Mutations at the interface of a minibinder and archaeal DsrE

The site on the archaeal sulfur reduction protein DsrE posed a problem of mixed chemistry: a binder had to cover nonpolar side chains on helices, strands and loops while accommodating the hydroxyls, charges and backbone groups among them.

Target sequence: MTKGKSLNRKKKKILYVVTSGTESPERAYAPFITATTAVAMGIDATIYFLIKGATLVKKGEAEKIKLGSFPSLKKEIDQAIAAGVKLEVCEQSCKLLGLERGGFIDAAEIVGAATLNDRLLDADAVLTF

Starting binder, a helical protein of 91 residues: QSLEERAIRSLVSALLEFGAIKTKEEADKLADVAVDVAKNDKELFIDVMVEVSKKAGGDSFAGQLKSQFKELAKNTKNEEFKKQVDEILNN

Modelled complex:
Amino acid sequence: MTKGKSLNRKKKKILYVVTSGTESPERAYAPFITATTAVAMGIDATIYFLIKGATLVKKGEAEKIKLGSFPSLKKEIDQAIAAGVKLEVCEQSCKLLGLERGGFIDAAEIVGAATLNDRLLDADAVLTF
Amino acid sequence: QSLEERAIRSLVSALLEFGAIKTKEEADKLADVAVDVAKNDKELFIDVMVEVSKKAGGDSFAGQLKSQFKELAKNTKNEEFKKQVDEILNN
């Protein structure tokens, strides 16, 4: 907790809503690249995964994805995590896909359905993929 | 290499990979000046990221990035960045 100094009072927040899975390589890489840049610039970045998007953070999936000259998708995700990007997975999407918490990478937090509405109302901007 | 620089170079690499920039030489030139803007005019970079993100519906990822760099060029005092955006992204 800061000592009441106002150093962080106007931090912007961007929400990245990801509905596309591994079938769309551009859409798979994009949220991680942009969210990492946002955090690097001092923006609070959360990626929220829905439906097919949740497969991107399923254990073992990102290692299979490589796009052109980019590092693997796993490396992009690891860099996003290391930068401080928050990763949230819709609980209902987990049920629809038959996945449990143990099936996702450790950095992914399973969150309830109301969380998306909270994030949408709190964000300064929302991008969808 | 800082997190900022790595992230900016990744953005420009995406422009090259998805065809918005034609050559690696052009991508490297743009990345160098984009890093300068991110370091020296950070609040403008943040404001542009937020503004372009609000308008991004329907655009490809490369299209979104082009819009970000073009908007930054309109508002920055960095004349070399303006020049590189014009030569590389407005053709």
């Amino acid at each position: 907790m800061t000592k009441g100094k106002s150093l962080n009072r106007k931090k912007k927040k961007i929400l990245y809503v990801v509905t596309s899975g591994t079938e769309s390589p551009e859409r798979a890489y994009a949220p991680f690249i942009t969210a990492t840049t946002a955090v690097a610039m001092g923006i609070d970045a959360t990626i929220y995964f829905l439906i097919k998007g949740a497969t991107l953070v399923k254990k073992g999936e990102a290692e299979k994805i490589k796009l052109g000259s980019f590092p693997s998708l796993k490396k992009e995700i690891d860099q996003a995590i290391a930068a401080g990007v928050k990763l949230e997975v819709c609980e209902q999407s987990c049920k629809l896909l038959g996945l449990e918490r143990g099936g996702f990478i450790d950095a992914a937090e399973i969150v309830g359905a109301a969380t998306l509405n909270d994030r949408l109302l709190d964000a300064d901007a929302v991008l969808t993929f | 290499q800082s997190l900022e620089e790595r992230a900016i170079r990744s953005l420009v690499s995406a422009l090259l990979e998805f065809g918005a920039i034609k050559t690696k030489e052009e991508a490297d030139k743009l990345a160098d000046v984009a890093v300068d803007v991110a370091k020296n005019d950070k609040e403008l970079f943040i404001d542009v990221m937020v503004e372009v993100s609000k308008k991004a519906g329907g655009d490809s990822f490369a299209g979104q990035l082009k819009s970000q760099f073009k908007e930054l060029a309109k508002n920055t005092k960095n004349e070399e960045f303006k020049k590189q955006v014009d030569e590389i992204l407005n053709n």

All structures and binding outcomes were computational predictions, and none was measured. Each design was made from the best one so far, termed the reference, and compared with it. All mutations were in the binder.

1. Gly57Asn changed a loop residue that had no stable target contact. Compared with the starting binder, it produced tighter predicted binding. Asn57 hydrogen-bonded to target Thr128, suggesting that the amide reached a partner unavailable to glycine. This design became the reference.

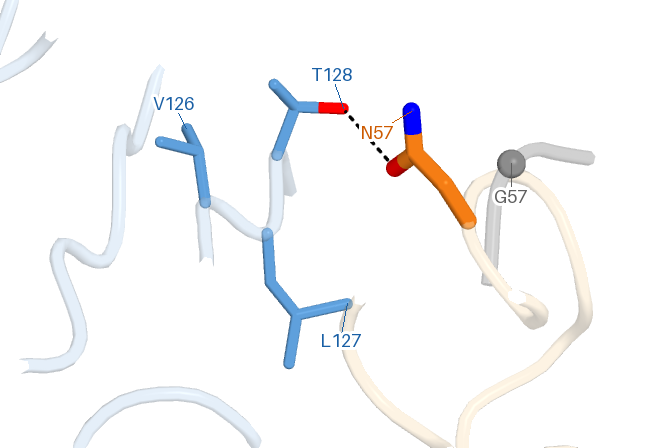
Gly57Asn beside target Val126, Leu127 and Thr128, with the old residue in gray, the new in orange and target residues in blue. Here and below, any dashes link polar atoms that lie close in one sampled model; a bond that most other predictions lack is treated as absent in the text.

2. Ala14Met enlarged a helix 1 residue that grazed target Phe70. When modeled, it appeared to impair binding severely. Met14 lay against target Ala30, Ile33, Leu67 and Phe70, and its helix gained other contacts, but binder Glu17 lost a hydrogen bond and binder Met49 left target Thr37 and Ile43. The extra bulk may have shifted the whole binder. Ala14 was retained.

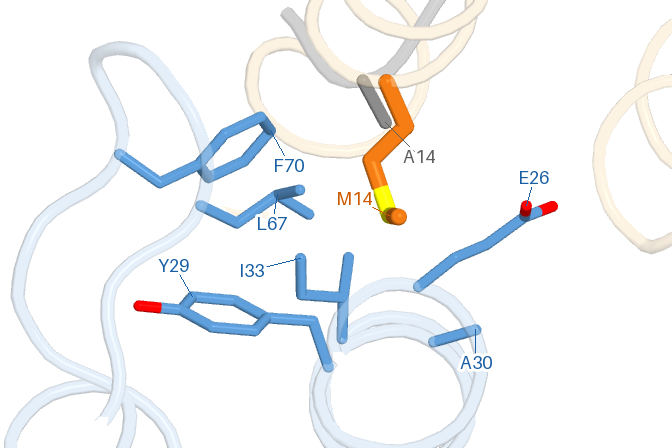
Ala14Met among target Ala30, Ile33, Leu67 and Phe70.

3. Asp41Arg reversed the charge of a loop residue with no consistent target contact. Predicted binding fell sharply against the reference. No reliable pose emerged, so contacts could not explain the loss, and the mutation was dropped.

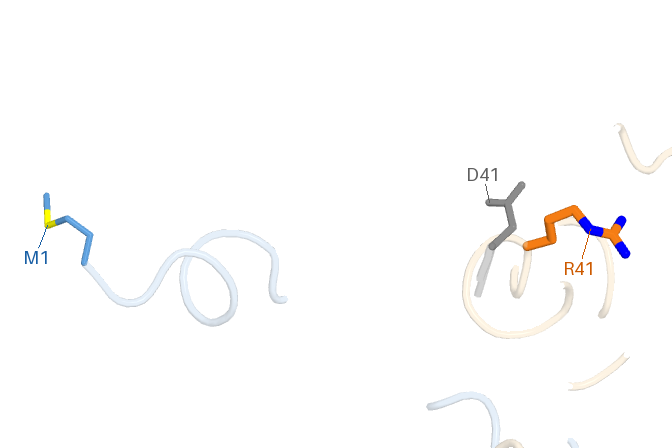
Asp41Arg shown with target Met1.

4. Phe18His altered a helix 1 ring that rested on target Glu26 and Leu67. The design was predicted to bind far more loosely and was set aside. His18 only brushed those residues, probably because its smaller, more polar ring covered them poorly.

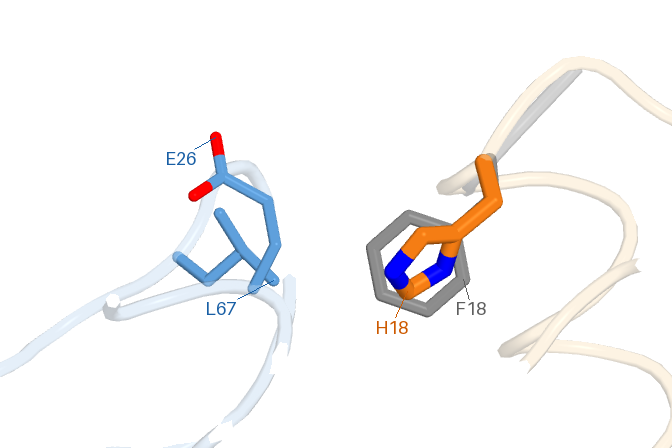
Phe18His beside target Glu26 and Leu67.

5. Phe18Lys exchanged the same ring, still against target Glu26 and Leu67, for a flexible cation. It produced much looser computed binding than the reference, which stood. The binder could not be placed with confidence; any attraction to target Glu26 apparently failed to compensate for the ring.

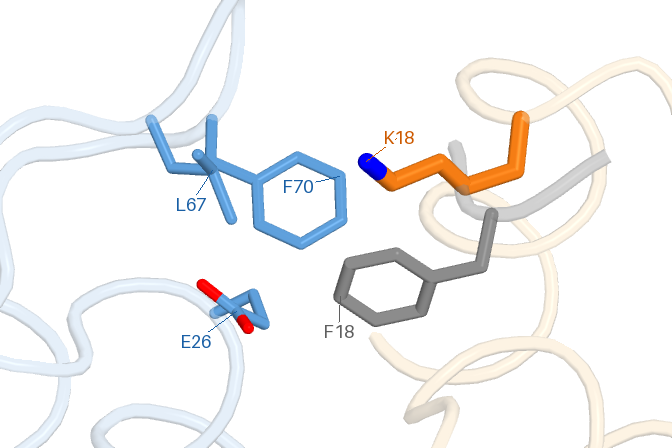
Phe18Lys with target Glu26, Leu67 and Phe70.

6. Phe61Lys replaced a helix 4 ring seated on target Ala30 and Ile33. In the model it appeared to weaken binding greatly, and Phe61 was kept. The pose was uncertain, but a charged side chain would plausibly suit this nonpolar patch badly.

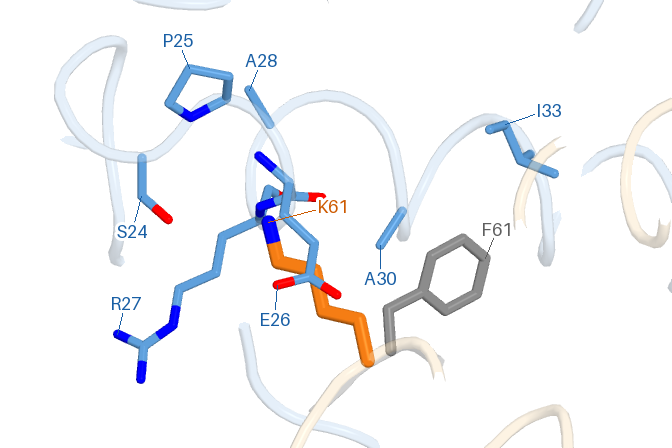
Phe61Lys laid onto the earlier design's pose, near target Glu26, Ala30 and Ile33.

7. Glu17Ala+Gln64Met changed helices 1 and 4. Binder Glu17 had contacted target Gly68 and Phe70 and hydrogen-bonded to Ser69, while binder Gln64 had skimmed target Leu127 and Phe129. Predicted binding rose, and both mutations entered the reference. Ala17 kept the Phe70 contact, and Met64 lightly touched target Thr34 and Leu127. Binder Ala14 and Phe61 gained packing against target Phe70 and Thr34, respectively, and binder Asn57 gained a hydrogen bond to the target Val126 backbone. The Ser69 bonds thus seemed dispensable, although neither mutation could be credited alone.

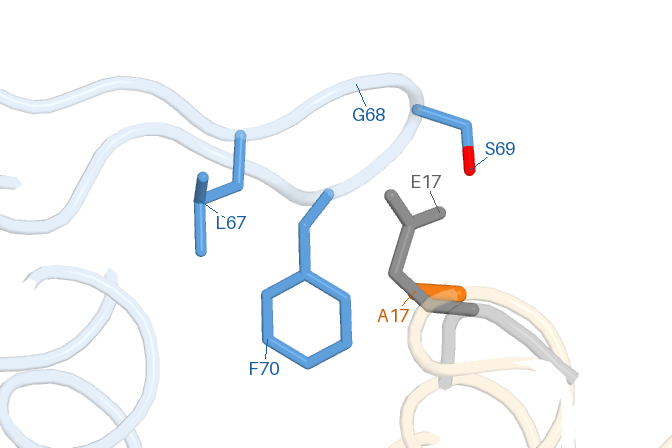
Glu17Ala beside target Leu67, Gly68, Ser69 and Phe70.

8. Ala14Met was applied to the new reference, where the alanine sat against target Phe70. It produced much looser predicted binding and was discarded. Met14 reached target Tyr29, Ala30, Ile33 and Phe70, but binder Met49 lost target Ala38 and Ile43, and binder Asn57 lost its bond to target Val126. In both backgrounds, local gains seemed to come at the expense of distant contacts.

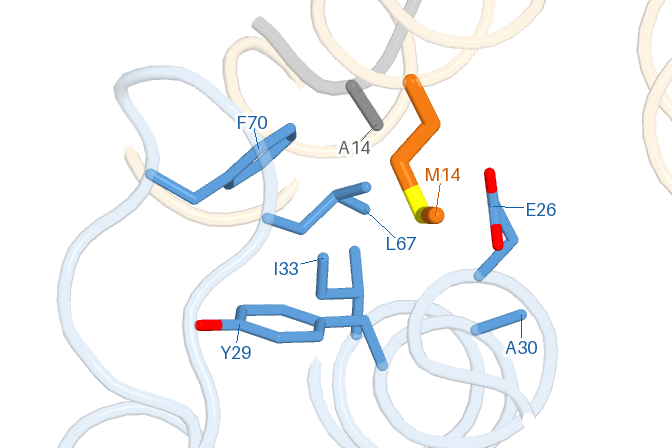
Ala14Met among target Tyr29, Ala30, Ile33 and Phe70.

9. Met49Asn shortened a helix 3 side chain that covered target Thr37, Ala38 and Ile43. As modeled, it appeared to impair binding. Asn49 kept only Ile43, although binder Met64 settled against target Leu127. A short polar amide probably could not fill the space that methionine occupied, and Met49 stayed.

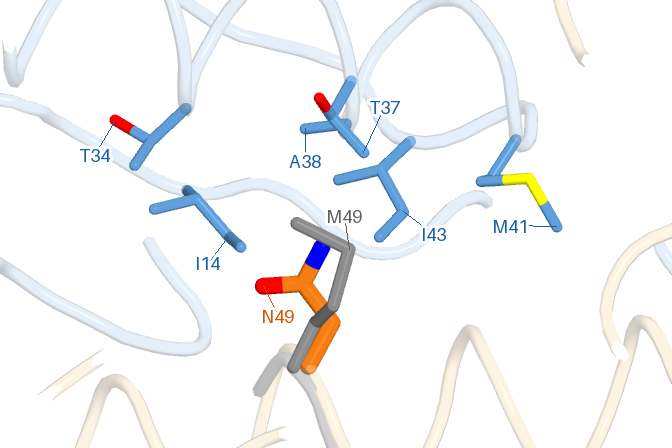
Met49Asn near target Thr37, Ala38 and Ile43.

10. Ile46Leu moved the branch point of a helix 3 residue that met target Lys12, Met41 and Ile43. Expected binding dropped far below that of the reference, which was kept. Leu46 held Met41 and Ile43, and binder Asp47 formed a salt bridge with target Lys12. However, binder Met49, Val50 and Asn57 lost contacts with target Ile43, Ile14 and Val126, respectively. Shape, beyond hydrophobicity alone, seemed to matter here.

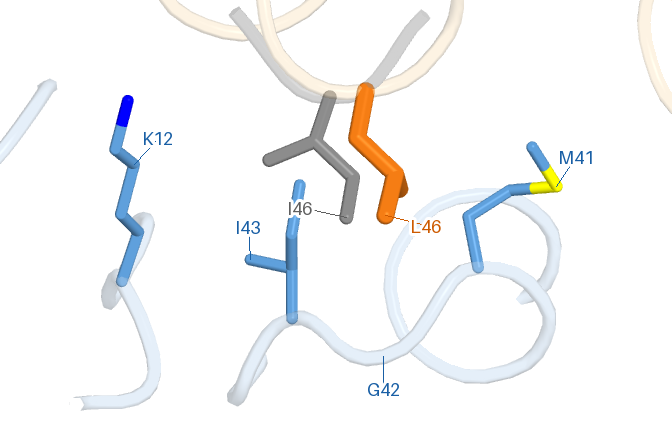
Ile46Leu beside target Lys12, Met41 and Ile43.

11. Phe18His was tested in the current reference, where the ring still lay on target Glu26 and Leu67. The design was predicted to bind more loosely and was not adopted. His18 touched and hydrogen-bonded to Glu26 but no longer covered Leu67, and binder Asn57 lost its packing against target Leu127. The hydrogen bond may have softened the penalty relative to design 4 without replacing the nonpolar contact.

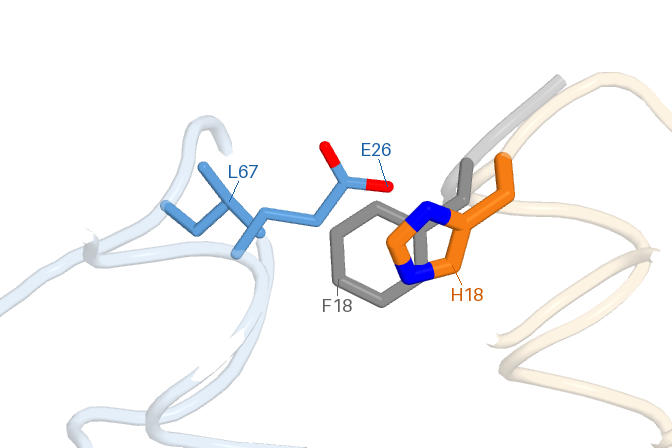
Phe18His with target Glu26 and Leu67.

12. Lys42Tyr put a ring at a helix 3 position that leaned on target Met41. Relative to the reference, it produced far weaker predicted binding. No dependable pose was obtained, leaving the cause unresolved, and Lys42 remained.

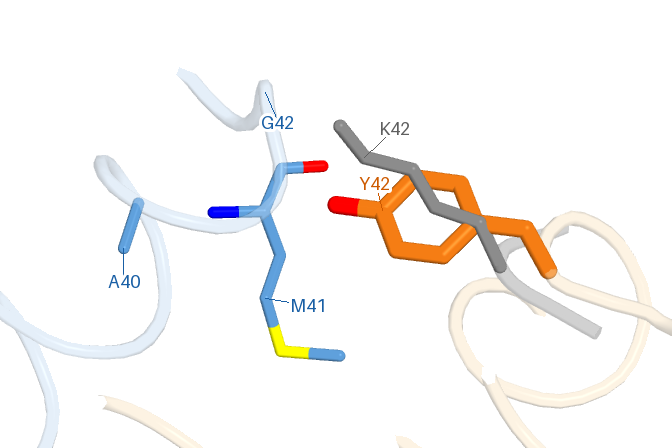
Lys42Tyr near target Ala40, Met41 and Gly42.

13. Glu4Ile+Asn57Gly changed helix 1 and restored the loop glycine. Binder Glu4 had touched target Met41, while binder Asn57 had rested on target Leu127 and bonded to the backbone of Val126 and Thr128. The modeled pair appeared to impair binding and was dropped. Ile4 contacted target Ala40, and Gly57 made no lasting contact. Loss of the amide was a likely contributor, given design 1, but the effect of Ile4 was not isolated.

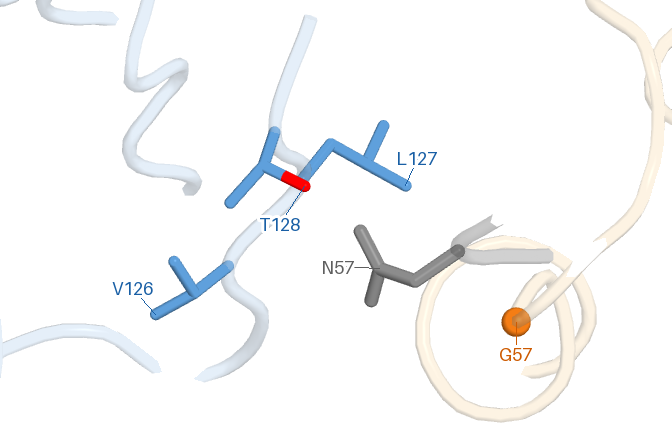
Asn57Gly beside target Val126, Leu127 and Thr128.

14. Ile46Trp enlarged the residue lodged against target Lys12, Met41 and Ile43. Computed binding went steeply down, leaving the reference unchanged. The binder's placement was unreliable, but together with the leucine result, the outcome suggested a space closely matched to isoleucine.

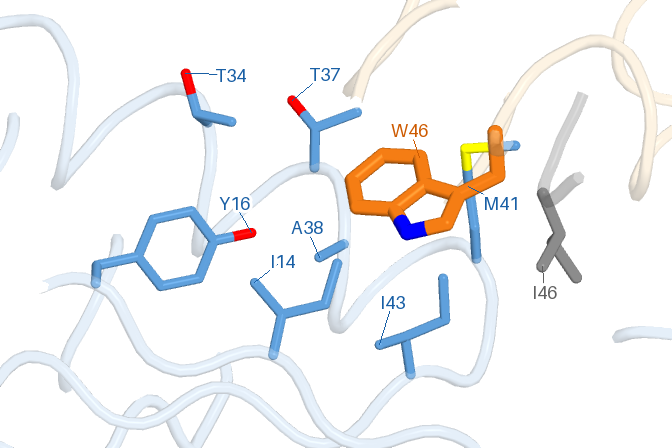
Ile46Trp with target Ile14, Tyr16, Thr37, Met41 and Ile43.

15. Ser13Ile+Asn57Phe replaced a helix 1 serine that grazed target Phe70 and the asparagine bonded to target Val126 and Thr128. The design was expected to bind much more loosely and was rejected. Ile13 and Phe57 lay against target Phe70 and Val126, respectively, but the hydrogen bonds were gone and binder Met49 lost target Ile43. Removing the amide may again have been costly, though either mutation could have contributed.

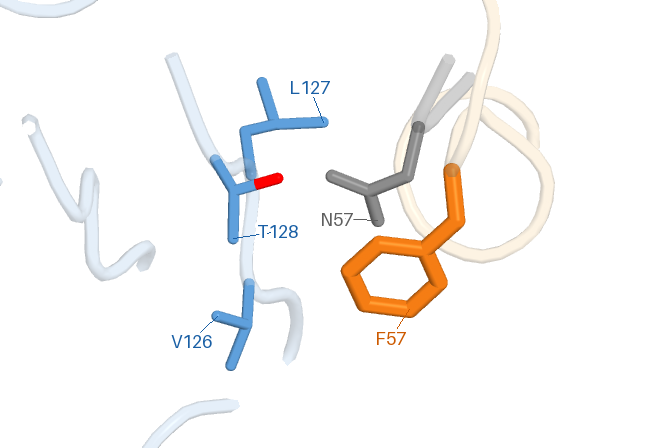
Asn57Phe beside target Val126, Leu127 and Thr128.

16. Leu11Glu introduced a carboxylate where helix 1 met target Thr37. Compared with the reference, it produced tighter predicted binding and was carried forward. Glu11 kept that contact and added a hydrogen bond to Thr37, while binder Glu4, Ala7 and Ser53 gained contacts with target Ala40, Thr36 and Ile14, respectively. Glutamate probably suited both parts of threonine, offering methylenes for packing and an acceptor for the hydroxyl.

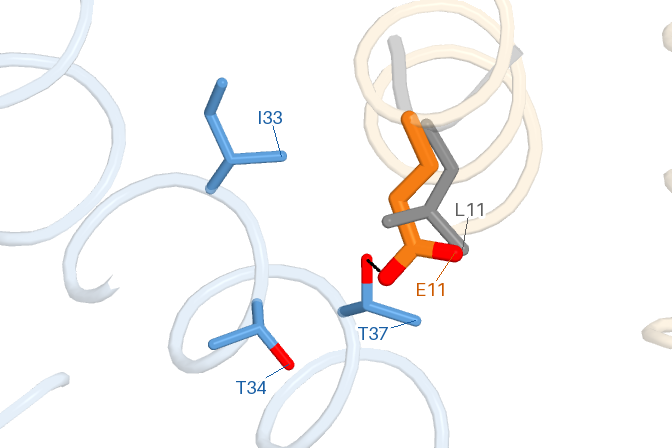
Leu11Glu near target Ile33, Thr34 and Thr37.

17. Lys54Ser shortened a helix 3 residue lying against target Ala125. In the model it appeared to leave binding essentially unaffected. Ser54 scarcely reached Ala125, suggesting that this contact contributed little. The reference kept Lys54.

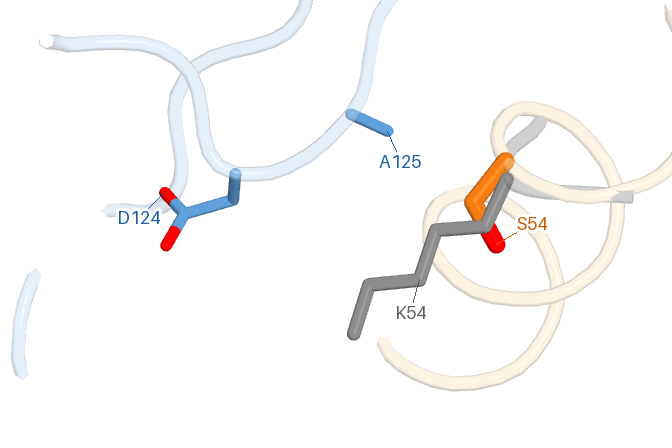
Lys54Ser beside target Asp124 and Ala125.

The best overall was design 16, carrying Leu11Glu+Glu17Ala+Gly57Asn+Gln64Met. It was predicted to bind far better than the starting binder, and its interface was modeled with confidence.

Final sequence: QSLEERAIRSEVSALLAFGAIKTKEEADKLADVAVDVAKNDKELFIDVMVEVSKKANGDSFAGMLKSQFKELAKNTKNEEFKKQVDEILNN

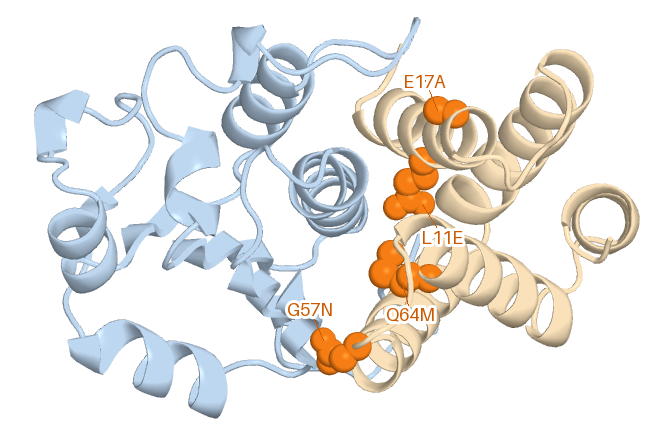
The final complex, with the target in pale blue, the binder in pale orange and side chains that differ from the start as orange spheres.

The predictions favored a closely fitted nonpolar interface supported by well-placed polar groups. Binder Phe18 covered target Glu26 and Leu67, binder Phe61 covered target Ala30 and Ile33, and binder Ile46 and Met49 together engaged target Thr37, Ala38, Met41 and Ile43. Among polar residues, the models preferred asparagine at binder position 57, bonding to the target strand backbone, and glutamate at 11, bonding to target Thr37. Near target Phe70, alanine was preferred to methionine at binder position 14, while binder Ala17 was tested and favored only together with Met64. Position 54 tolerated shortening.

The predictions disfavored histidine or lysine at binder position 18, lysine at 61, a short amide at 49, and leucine or tryptophan at 46. Arginine at 41 and tyrosine at 42 were also penalized, for unclear reasons. Added local contacts were a poor guide when packing elsewhere, particularly that of binder Met49, was lost.